Engineer: The target is a DUF3303 domain-containing protein, or possibly one domain of it: MPKFLLKWKVNPQMMPTNPEECMKLLQSMNEEAKSLLDSGLILDWGEYCDGSGGYTTCEGDDITELHASLIKWWPYVEFDAKPVLTIDQVIRSTGAVAEMKSK

The starting binder is a nanobody: QVQLVEYGGGSVQAGGYLRLSCVASGSTRRIYEMGWYRQAPGKERELVASITIGGITNYADSVKGRFTISRDNAKNTVYLQMNSLKPEDTAVYYCAAELFFKPIRYYWGQGTQVTVSS

Folding the sequences together gives this model.
């Protein structure tokens, strides 16, 4: 199943202006992420140390469904989504290219 | 695939209560969100309440404070406690499930009738 690196960023202009409301929303988002990680629905999760955003890694086999999953959060959360290769996949690809060049 | 079976529908008088449950079976590992929709005769199907695997809930304005959704992830079961029922709550109630990263495809139960008489 294809693997994706998703970089996320909460849009600060769309957050509640009340600090208590904002903290409750952030706490619920964190609980959601914890549950996704614990259930195995996402593979990894991290937040940058400055709080500016973070990443998650996950698997998906339908790019239209993935797109819908990400844009339903717009404009509150923005995503950068990239398909990624495992190290074994990279070794196979670069090894094939090296053989092509030695001919 | 996912199959959903609803329980707990029936007839009650206004001011009464009902508790619905929905059990998911089949390929349930990827279920992200479960919820309840309803459809009255001549009306479009509308969201009543939903709950994510992390416990984030969403309620229609018409049921806030009267209905409570809850979920047992270990049993793949979602519950709807319906209090202070009104005749306008009369509808067929459908269980729904959304798989993670597949928000376009929903799984639906067959529905259970709820009738609230004045």
């Amino acid at each position: 199943m294809p693997k994706f690196l998703l970089k996320w960023k909460v849009n600060p202009q769309m957050m509640p202006t009340n600090p208590e409301e904002c903290m409750k929303l952030l706490q619920s988002m964190n609980e959601e992420a914890k549950s996704l990680l614990d259930s195995g629905l996402i593979l990894d999760w991290g937040e940058y140390c400055d709080g500016s955003g973070g990443y998650t890694t996950c698997e998906g086999d339908d790019i239209t469904e993935l797109h819908a999953s990400l844009i339903k959060w717009w404009p509150y959360v923005e995503f950068d989504a990239k398909p990624v290769l495992t190290i074994d996949q990279v070794i196979r690809s670069t090894g094939a290219v090296a053989e092509m060049k030695s001919k | 695939q996912v199959q959903l079976v609803e329980y707990g529908g029936g007839s009650v008088q206004a001011g009464g209560y009902l508790r619905l449950s929905c059990v998911a079976s089949g390929s349930t590992r990827r279920i992200y969100e479960m919820g309840w929709y309803r459809q009255a005769p001549g009306k479009e199907r509308e969201l009543v309440a939903s709950i994510t695997i992390g416990g984030i809930t969403n309620y229609a304005d018409s049921v806030k404070g009267r209905f409570t959704i809850s979920r047992d992830n270990a049993k793949n079961t979602v519950y709807l406690q319906m209090n202070s029922l009104k005749p306008e709550d009369t509808a067929v109630y459908y269980c729904a499930a959304e798989l993670f990263f597949k928000p376009i495809r929903y799984y639906w139960g067959q529905g259970t009738q709820v009738t609230v008489s004045s």

Where do they meet?

Analyst: Mostly on target helices. The binder's CDR1 and CDR2 gather around target E32, S35 and L36, while CDR3 runs from target L41 and I42, past C58 and D61, to the helix bearing E65 and K72. Numbering is sequential along each chain, with no antibody scheme. All structures and binding effects here are computed, not measured.

Engineer: The first trial is Y106L in CDR3, where the tyrosine has no steady target contact. Is it worth synthesizing for tighter binding?

Analyst: Likely so: predicted binding improves, and the change is kept. Leucine makes no steady contact either. Binder I56 newly rests against target S28, but the contacts don't really explain the gain.

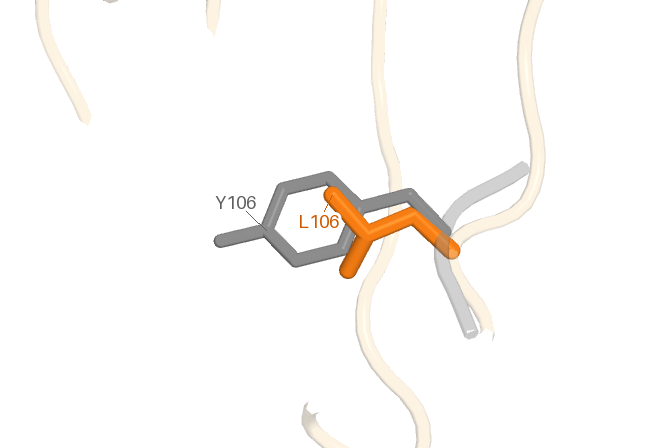
Y106L, with no target residue near enough to draw; close-ups show old side chains in gray, new ones in orange and target residues in blue. These views use one predicted model apiece and draw its polar contacts as dashes; the text follows the consensus of the predictions, so the two can differ.

Engineer: Next is R29K/I104M. R29 in CDR1 grazes target L41. I104 in CDR3 lies against target T64, E65 and A68, with a backbone hydrogen bond to E65. Stronger or weaker?

Analyst: Stronger, by prediction, so both changes carry forward. The new residues repeat the old contacts, while binder F101 loses target L6 and binder R105 loses its backbone bond to E65. Flexible methionine may settle better on the helix, but neither change is tested alone.

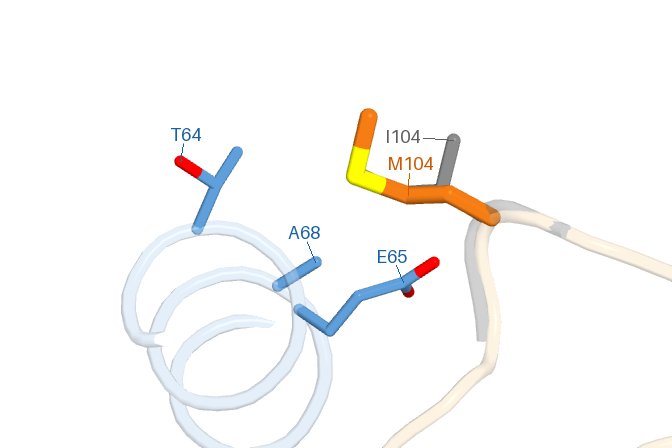
I104M beside target T64, E65 and A68.

Engineer: G54 in CDR2 hydrogen-bonds to target E32 through its backbone. Does G54H enhance binding?

Analyst: No, predicted binding falls far below the best design so far. The variant has no reliable pose, so I can only infer that the turn lacks room for a side chain or needs glycine's backbone freedom.

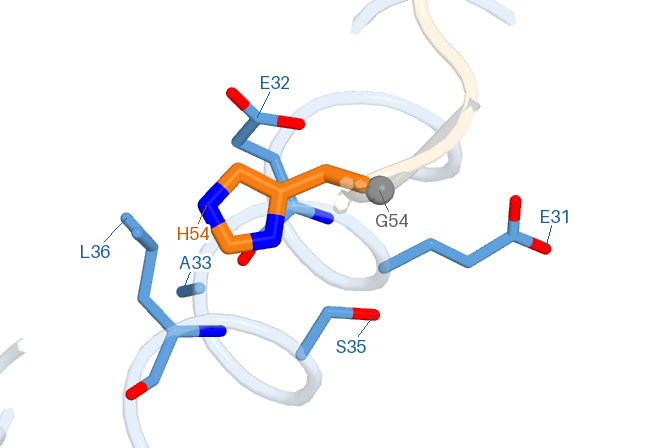
G54H laid onto the earlier design's pose, near target E31, E32, S35 and L36.

Engineer: P103 in CDR3 sits against target E65, A68, S69 and K72. Is P103N worth making?

Analyst: No, it is expected to bind worse. Asparagine hydrogen-bonds to target E65 and S69 and still touches A68, but loses K72. The new bonds may not repay the loss of proline's rigidity and nonpolar fit.

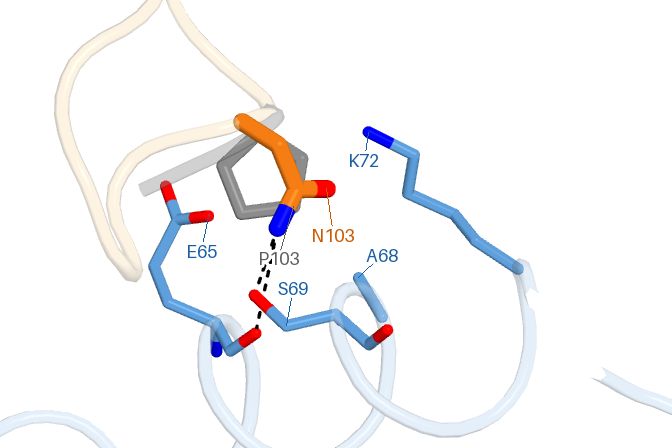
P103N with target E65, A68, S69 and K72.

Engineer: Now T52F/M104G. T52 in CDR2 touches and hydrogen-bonds to target E32, and M104 lies along the E65 helix. Which word fits, stronger or weaker?

Analyst: Much weaker in the prediction. Phenylalanine reaches target E32, K72 and W73 but cannot make threonine's hydrogen bond, and glycine has no steady contact. Binder P103 also slips off S69 and K72. Despite a new salt bridge from binder K102 to E65, both ends of the interface seem to suffer.

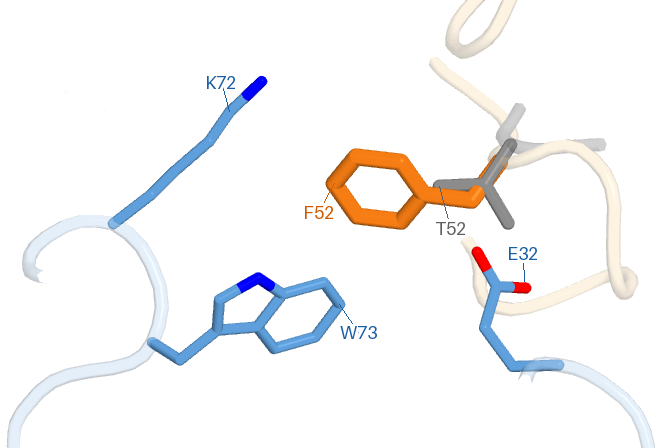
T52F among target E32, K72 and W73.

Engineer: In I31L/F101L, CDR1's I31 only brushes target L41, while CDR3's F101 presses on target C58, L66 and S69. Does the pair improve binding?

Analyst: Yes, modelled binding improves, and this becomes the best design so far. L31 still only brushes L41, and L101 keeps C58 and L66 without S69. Binder R30 gains contact with target M1 and a hydrogen bond to the E59 backbone. A smaller residue at 101 may let the binder seat better, though I31L could contribute.

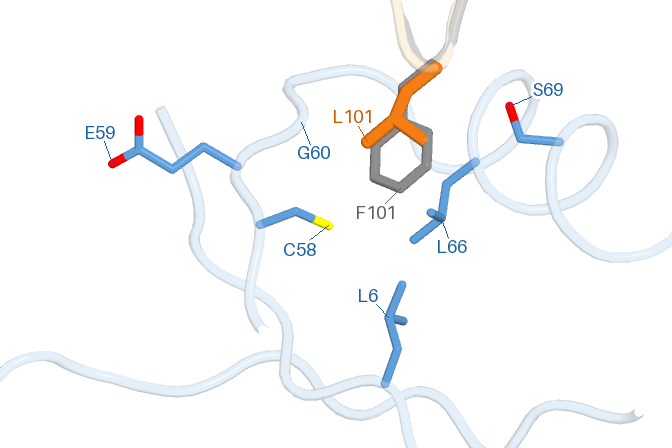
F101L near target L6, C58, L66 and S69.

Engineer: Then L101I/K102H. L101 rests on target C58 and L66, and K102 forms a salt bridge with target D61 and touches E65. Should I synthesize it?

Analyst: No, it probably binds worse, going by the prediction. Isoleucine trades C58 for S69, histidine replaces the salt bridge with a hydrogen bond, and binder R30 loses target M1. Either the altered branching or the loss of a full positive charge beside acidic residues could be responsible.

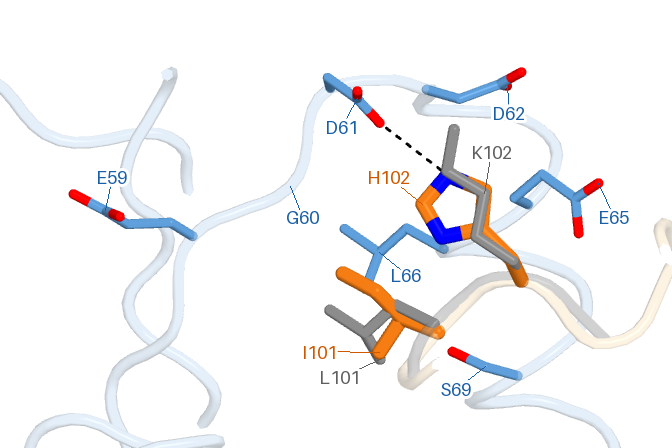
L101I and K102H near target D61, E65, L66 and S69.

Engineer: E98Q/F100V is all in CDR3. E98 forms a salt bridge with target K72, and F100 covers target L36, L41 and I42. Stronger or weaker?

Analyst: Far weaker, as computed. Neutral glutamine has no steady contact, and valine reaches only L41, which binder I53 now touches too. A charge pair and much nonpolar coverage go together, so I can't divide the blame.

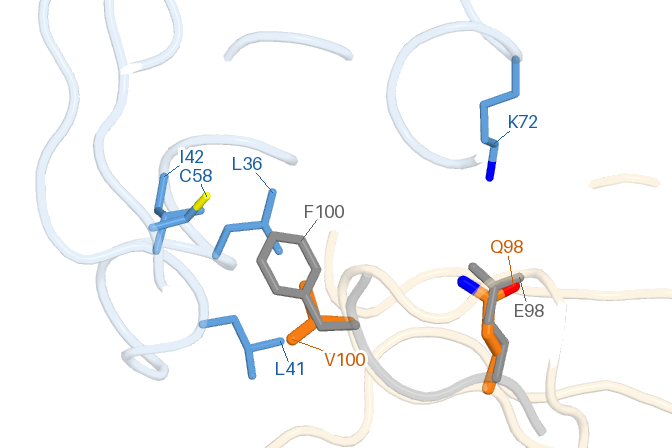
F100V and E98Q with target L36, L41, I42 and K72.

Engineer: G54F replaces the glycine whose backbone bonds to target E32. Is binding enhanced?

Analyst: No, it is predicted to drop sharply. The ring lies on target E32 and S35, but the backbone bond goes, binder T52 loses E32 entirely, and binder Y32 no longer packs against it. The added bulk seems to pry CDR2 from that glutamate.

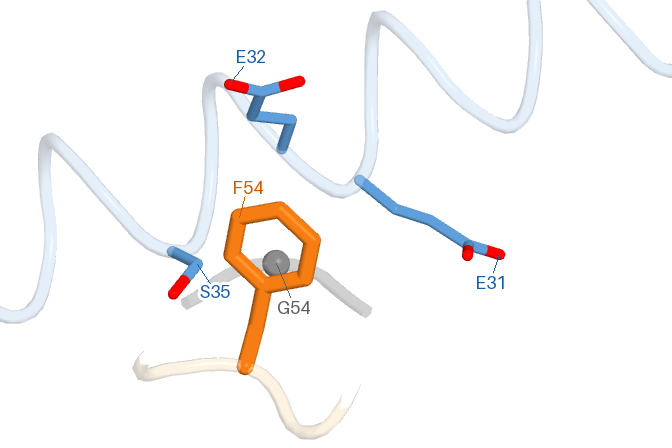
G54F against target E31, E32 and S35.

Engineer: T52D/L101T changes the threonine bonded to target E32 and the leucine on target C58 and L66. Is it a candidate for synthesis?

Analyst: No, its predicted binding is far worse, and no dependable pose emerges. Aspartate could repel E32, and threonine is small and polar for a nonpolar patch, but that is chemical reasoning alone.

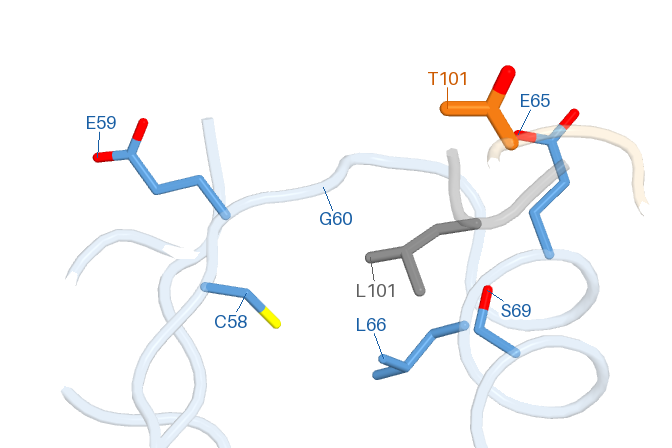
L101T near target C58, L66 and S69.

Engineer: I53 in CDR2 nestles against target S35 and L36. Does I53R come out stronger or weaker?

Analyst: Weaker, the prediction says. Arginine leaves both for target S39 and finds no salt bridge. Isoleucine's compact, nonpolar side chain probably suits the L36 surface better.

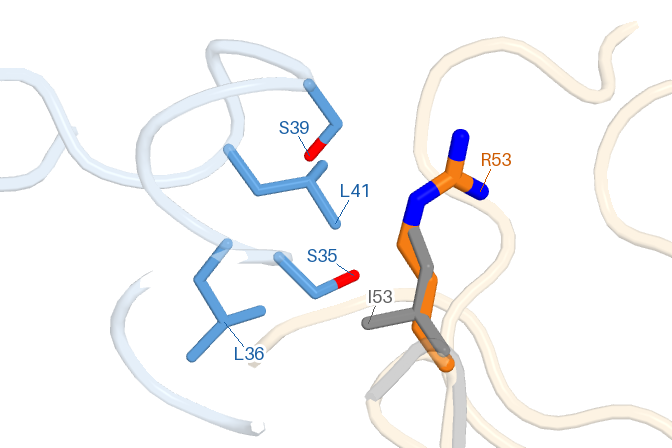
I53R with target S35, L36, S39 and L41.

Engineer: T52N swaps one polar side chain for another at the hydrogen bond to target E32. Does it help binding?

Analyst: No, it reduces predicted binding. Asparagine hardly reaches E32, and binder G54 loses its backbone bond there too. Polarity alone seems insufficient; threonine's shape and hydroxyl placement probably matter.

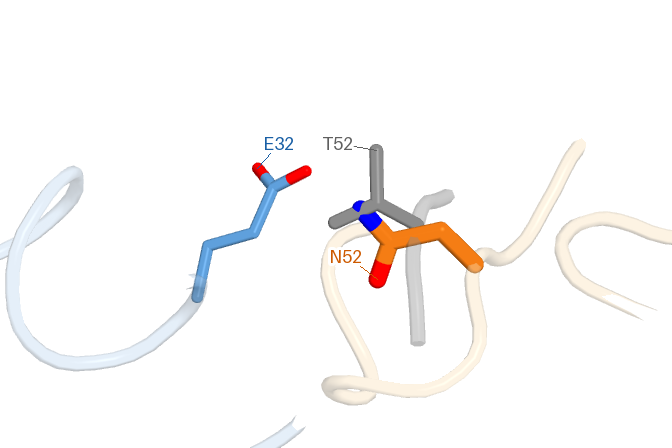
T52N beside target E32.

Engineer: Next, Y32Q/G55L. Binder Y32 in CDR1 hydrogen-bonds to target E32 and packs on it and L36. G55 in CDR2 just skims E32. Worth making?

Analyst: No, much poorer binding is expected. Glutamine only grazes target E32, L36 and L41, and leucine has no steady contact. Binder I53 loses L36, although F100 gains C58. Tyrosine probably serves by offering both a ring and a hydroxyl, but losing the glycine may also hurt.

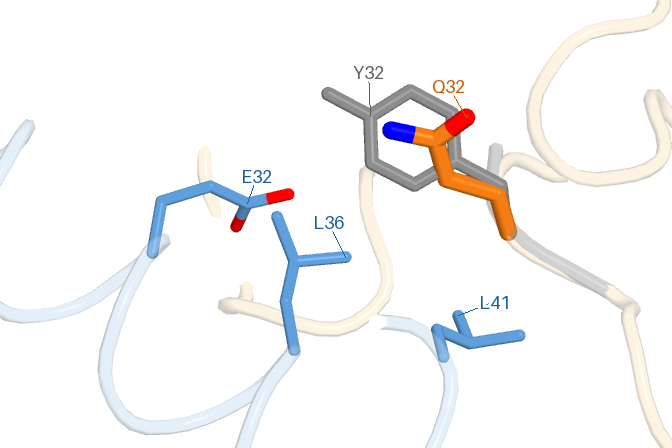
Y32Q facing target E32, L36 and L41.

Engineer: L101V/M104W shrinks the residue on target C58 and L66 and enlarges the one along T64, E65 and A68. Stronger or weaker?

Analyst: Predicted to be far weaker, without a trustworthy pose. Valine might underfill its patch or tryptophan might crowd the helix, but there are no reliable contacts to settle it.

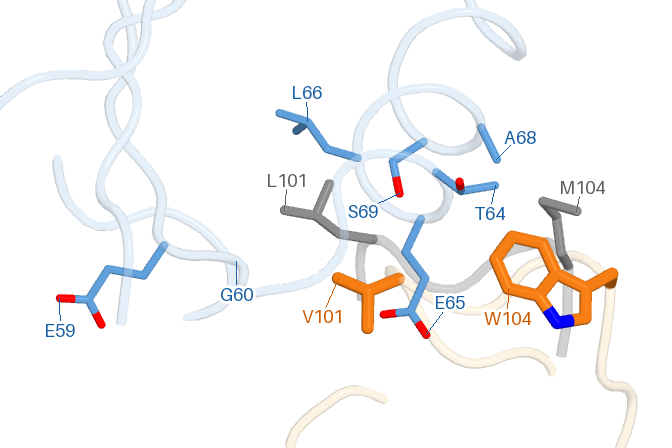
M104W and L101V around target T64, E65, L66 and A68.

Engineer: I53H/G54R replaces the isoleucine on target S35 and L36 and the glycine bonded to E32. Does it enhance binding?

Analyst: No, computed binding is greatly reduced. Histidine hydrogen-bonds to S35 and touches L36 and L41, while arginine forms salt bridges with target E31 and E32. Yet binder T52 and I56 both lose E32. As with G54F, the new contacts appear to cost the original close fit.

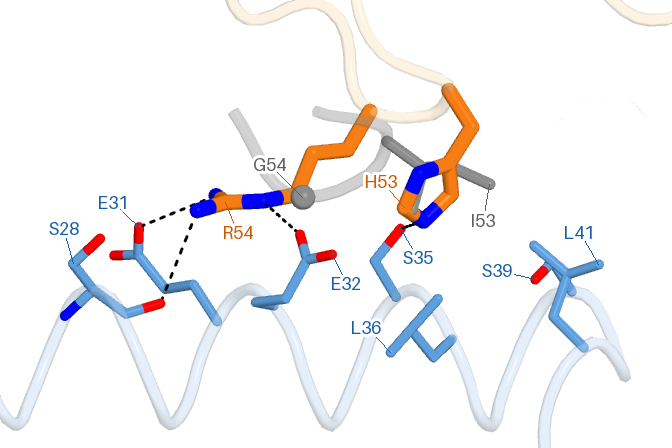
I53H and G54R along target S28, E31, E32, S35 and L36.

Engineer: M104 touches target T64, E65 and A68, its backbone bonded to E65. Is M104L worth synthesizing for tighter binding?

Analyst: Probably not; predicted binding is about unchanged, so methionine stays. Leucine keeps the backbone bond and the packing on E65 and A68, which suggests that T64 matters little.

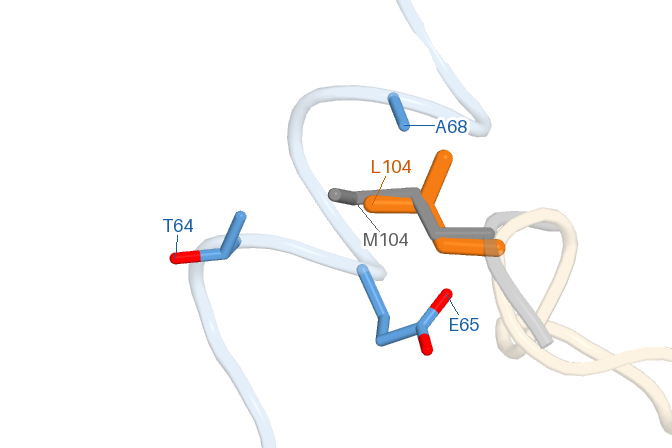
M104L beside target T64, E65 and A68.

Engineer: G54L/P103I changes the glycine at target E32 and the proline on target E65, A68, S69 and K72. Stronger or weaker?

Analyst: Much weaker, as modelled. Leucine touches E32 and S35, but the backbone bond and binder T52's hold on E32 disappear. Isoleucine keeps A68, S69 and K72 and bonds to E65 through its backbone. The familiar CDR2 disruption is a likely cause, though losing proline may add to it.

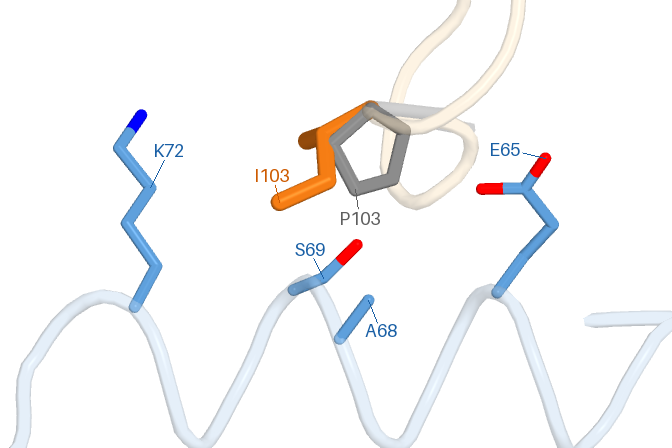
P103I against target E65, A68, S69 and K72.

Engineer: I53V/P103Y shortens the residue on target S35 and L36 and replaces that same proline. Does binding improve?

Analyst: No, the prediction is far worse. Valine keeps only L36, and binder R30 loses target M1. Tyrosine touches A68, S69 and K72, with backbone bonds to E65 and S69. Every replacement at 103 forms new bonds without a better result, hinting that proline's shaping of the loop matters more.

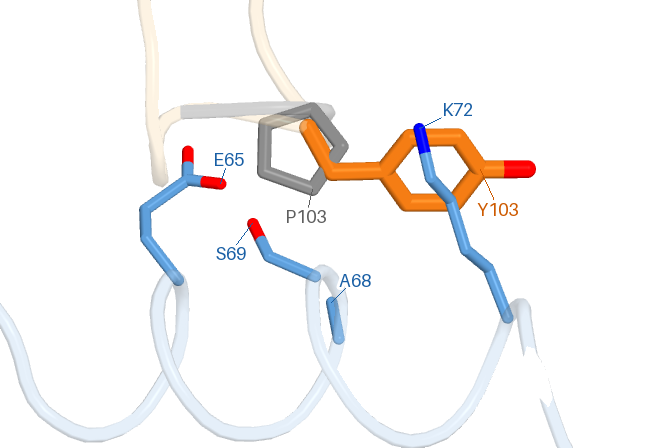
P103Y with target E65, A68, S69 and K72.

Engineer: In L101F/R105I, L101 sits on target C58 and L66, and its CDR3 neighbor R105 lightly touches target E65. Is this one worth making?

Analyst: No, it is expected to bind worse. Phenylalanine regains S69, and isoleucine also only brushes E65. That fits a preference for leucine at 101, but removing a positive charge near an acidic surface could explain it too.

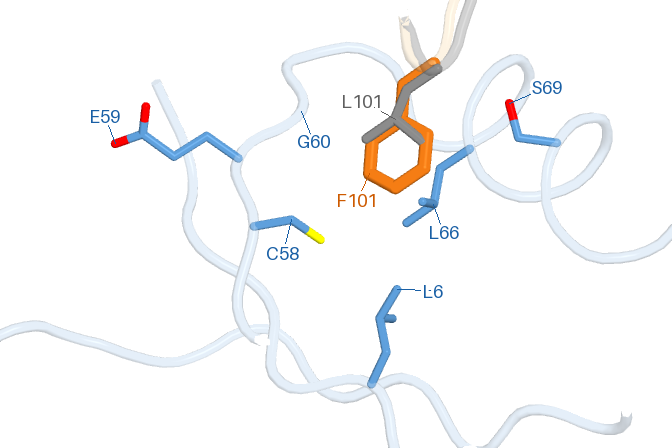
L101F near target L6, C58, L66 and S69.

Engineer: Which design is best overall?

Analyst: R29K/I31L/F101L/I104M/Y106L, which is predicted to bind far better than the start and has a confidently modelled interface. Its sequence is: QVQLVEYGGGSVQAGGYLRLSCVASGSTKRLYEMGWYRQAPGKERELVASITIGGITNYADSVKGRFTISRDNAKNTVYLQMNSLKPEDTAVYYCAAELFLKPMRLYWGQGTQVTVSS

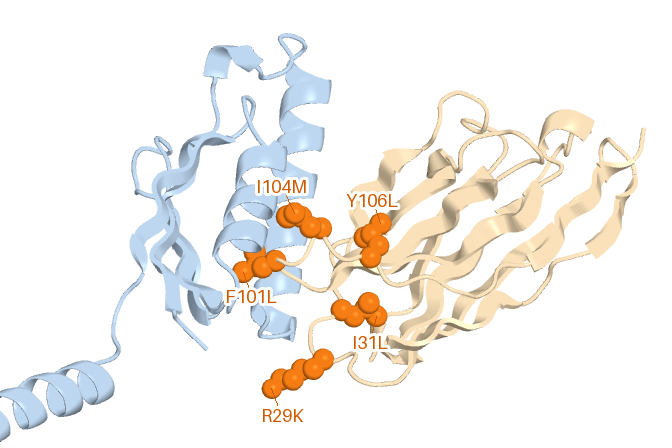
The final complex, with the target pale blue, the binder pale orange and side chains that differ from the start as orange spheres.

Engineer: What does this target want from a binder?

Analyst: The predictions favor a close fit around target E32, with hydrogen bonds from binder Y32, T52 and the backbone of G54, and nonpolar I53 on target L36. In CDR3 they favor a large hydrophobic residue at 100 over target L36, L41 and I42, leucine at 101 on C58 and L66, and proline at 103 with methionine or leucine at 104 along the E65 helix. They also favor keeping binder E98 paired with target K72 and binder K102 with target D61. The evidence for 32, 98, 100, 101 and 102 comes only from combined changes.

They argue against bulky side chains at 54, replacing T52 or P103, and putting arginine at 53. Extra hydrogen bonds or salt bridges bring no predicted benefit here when they disturb the existing fit.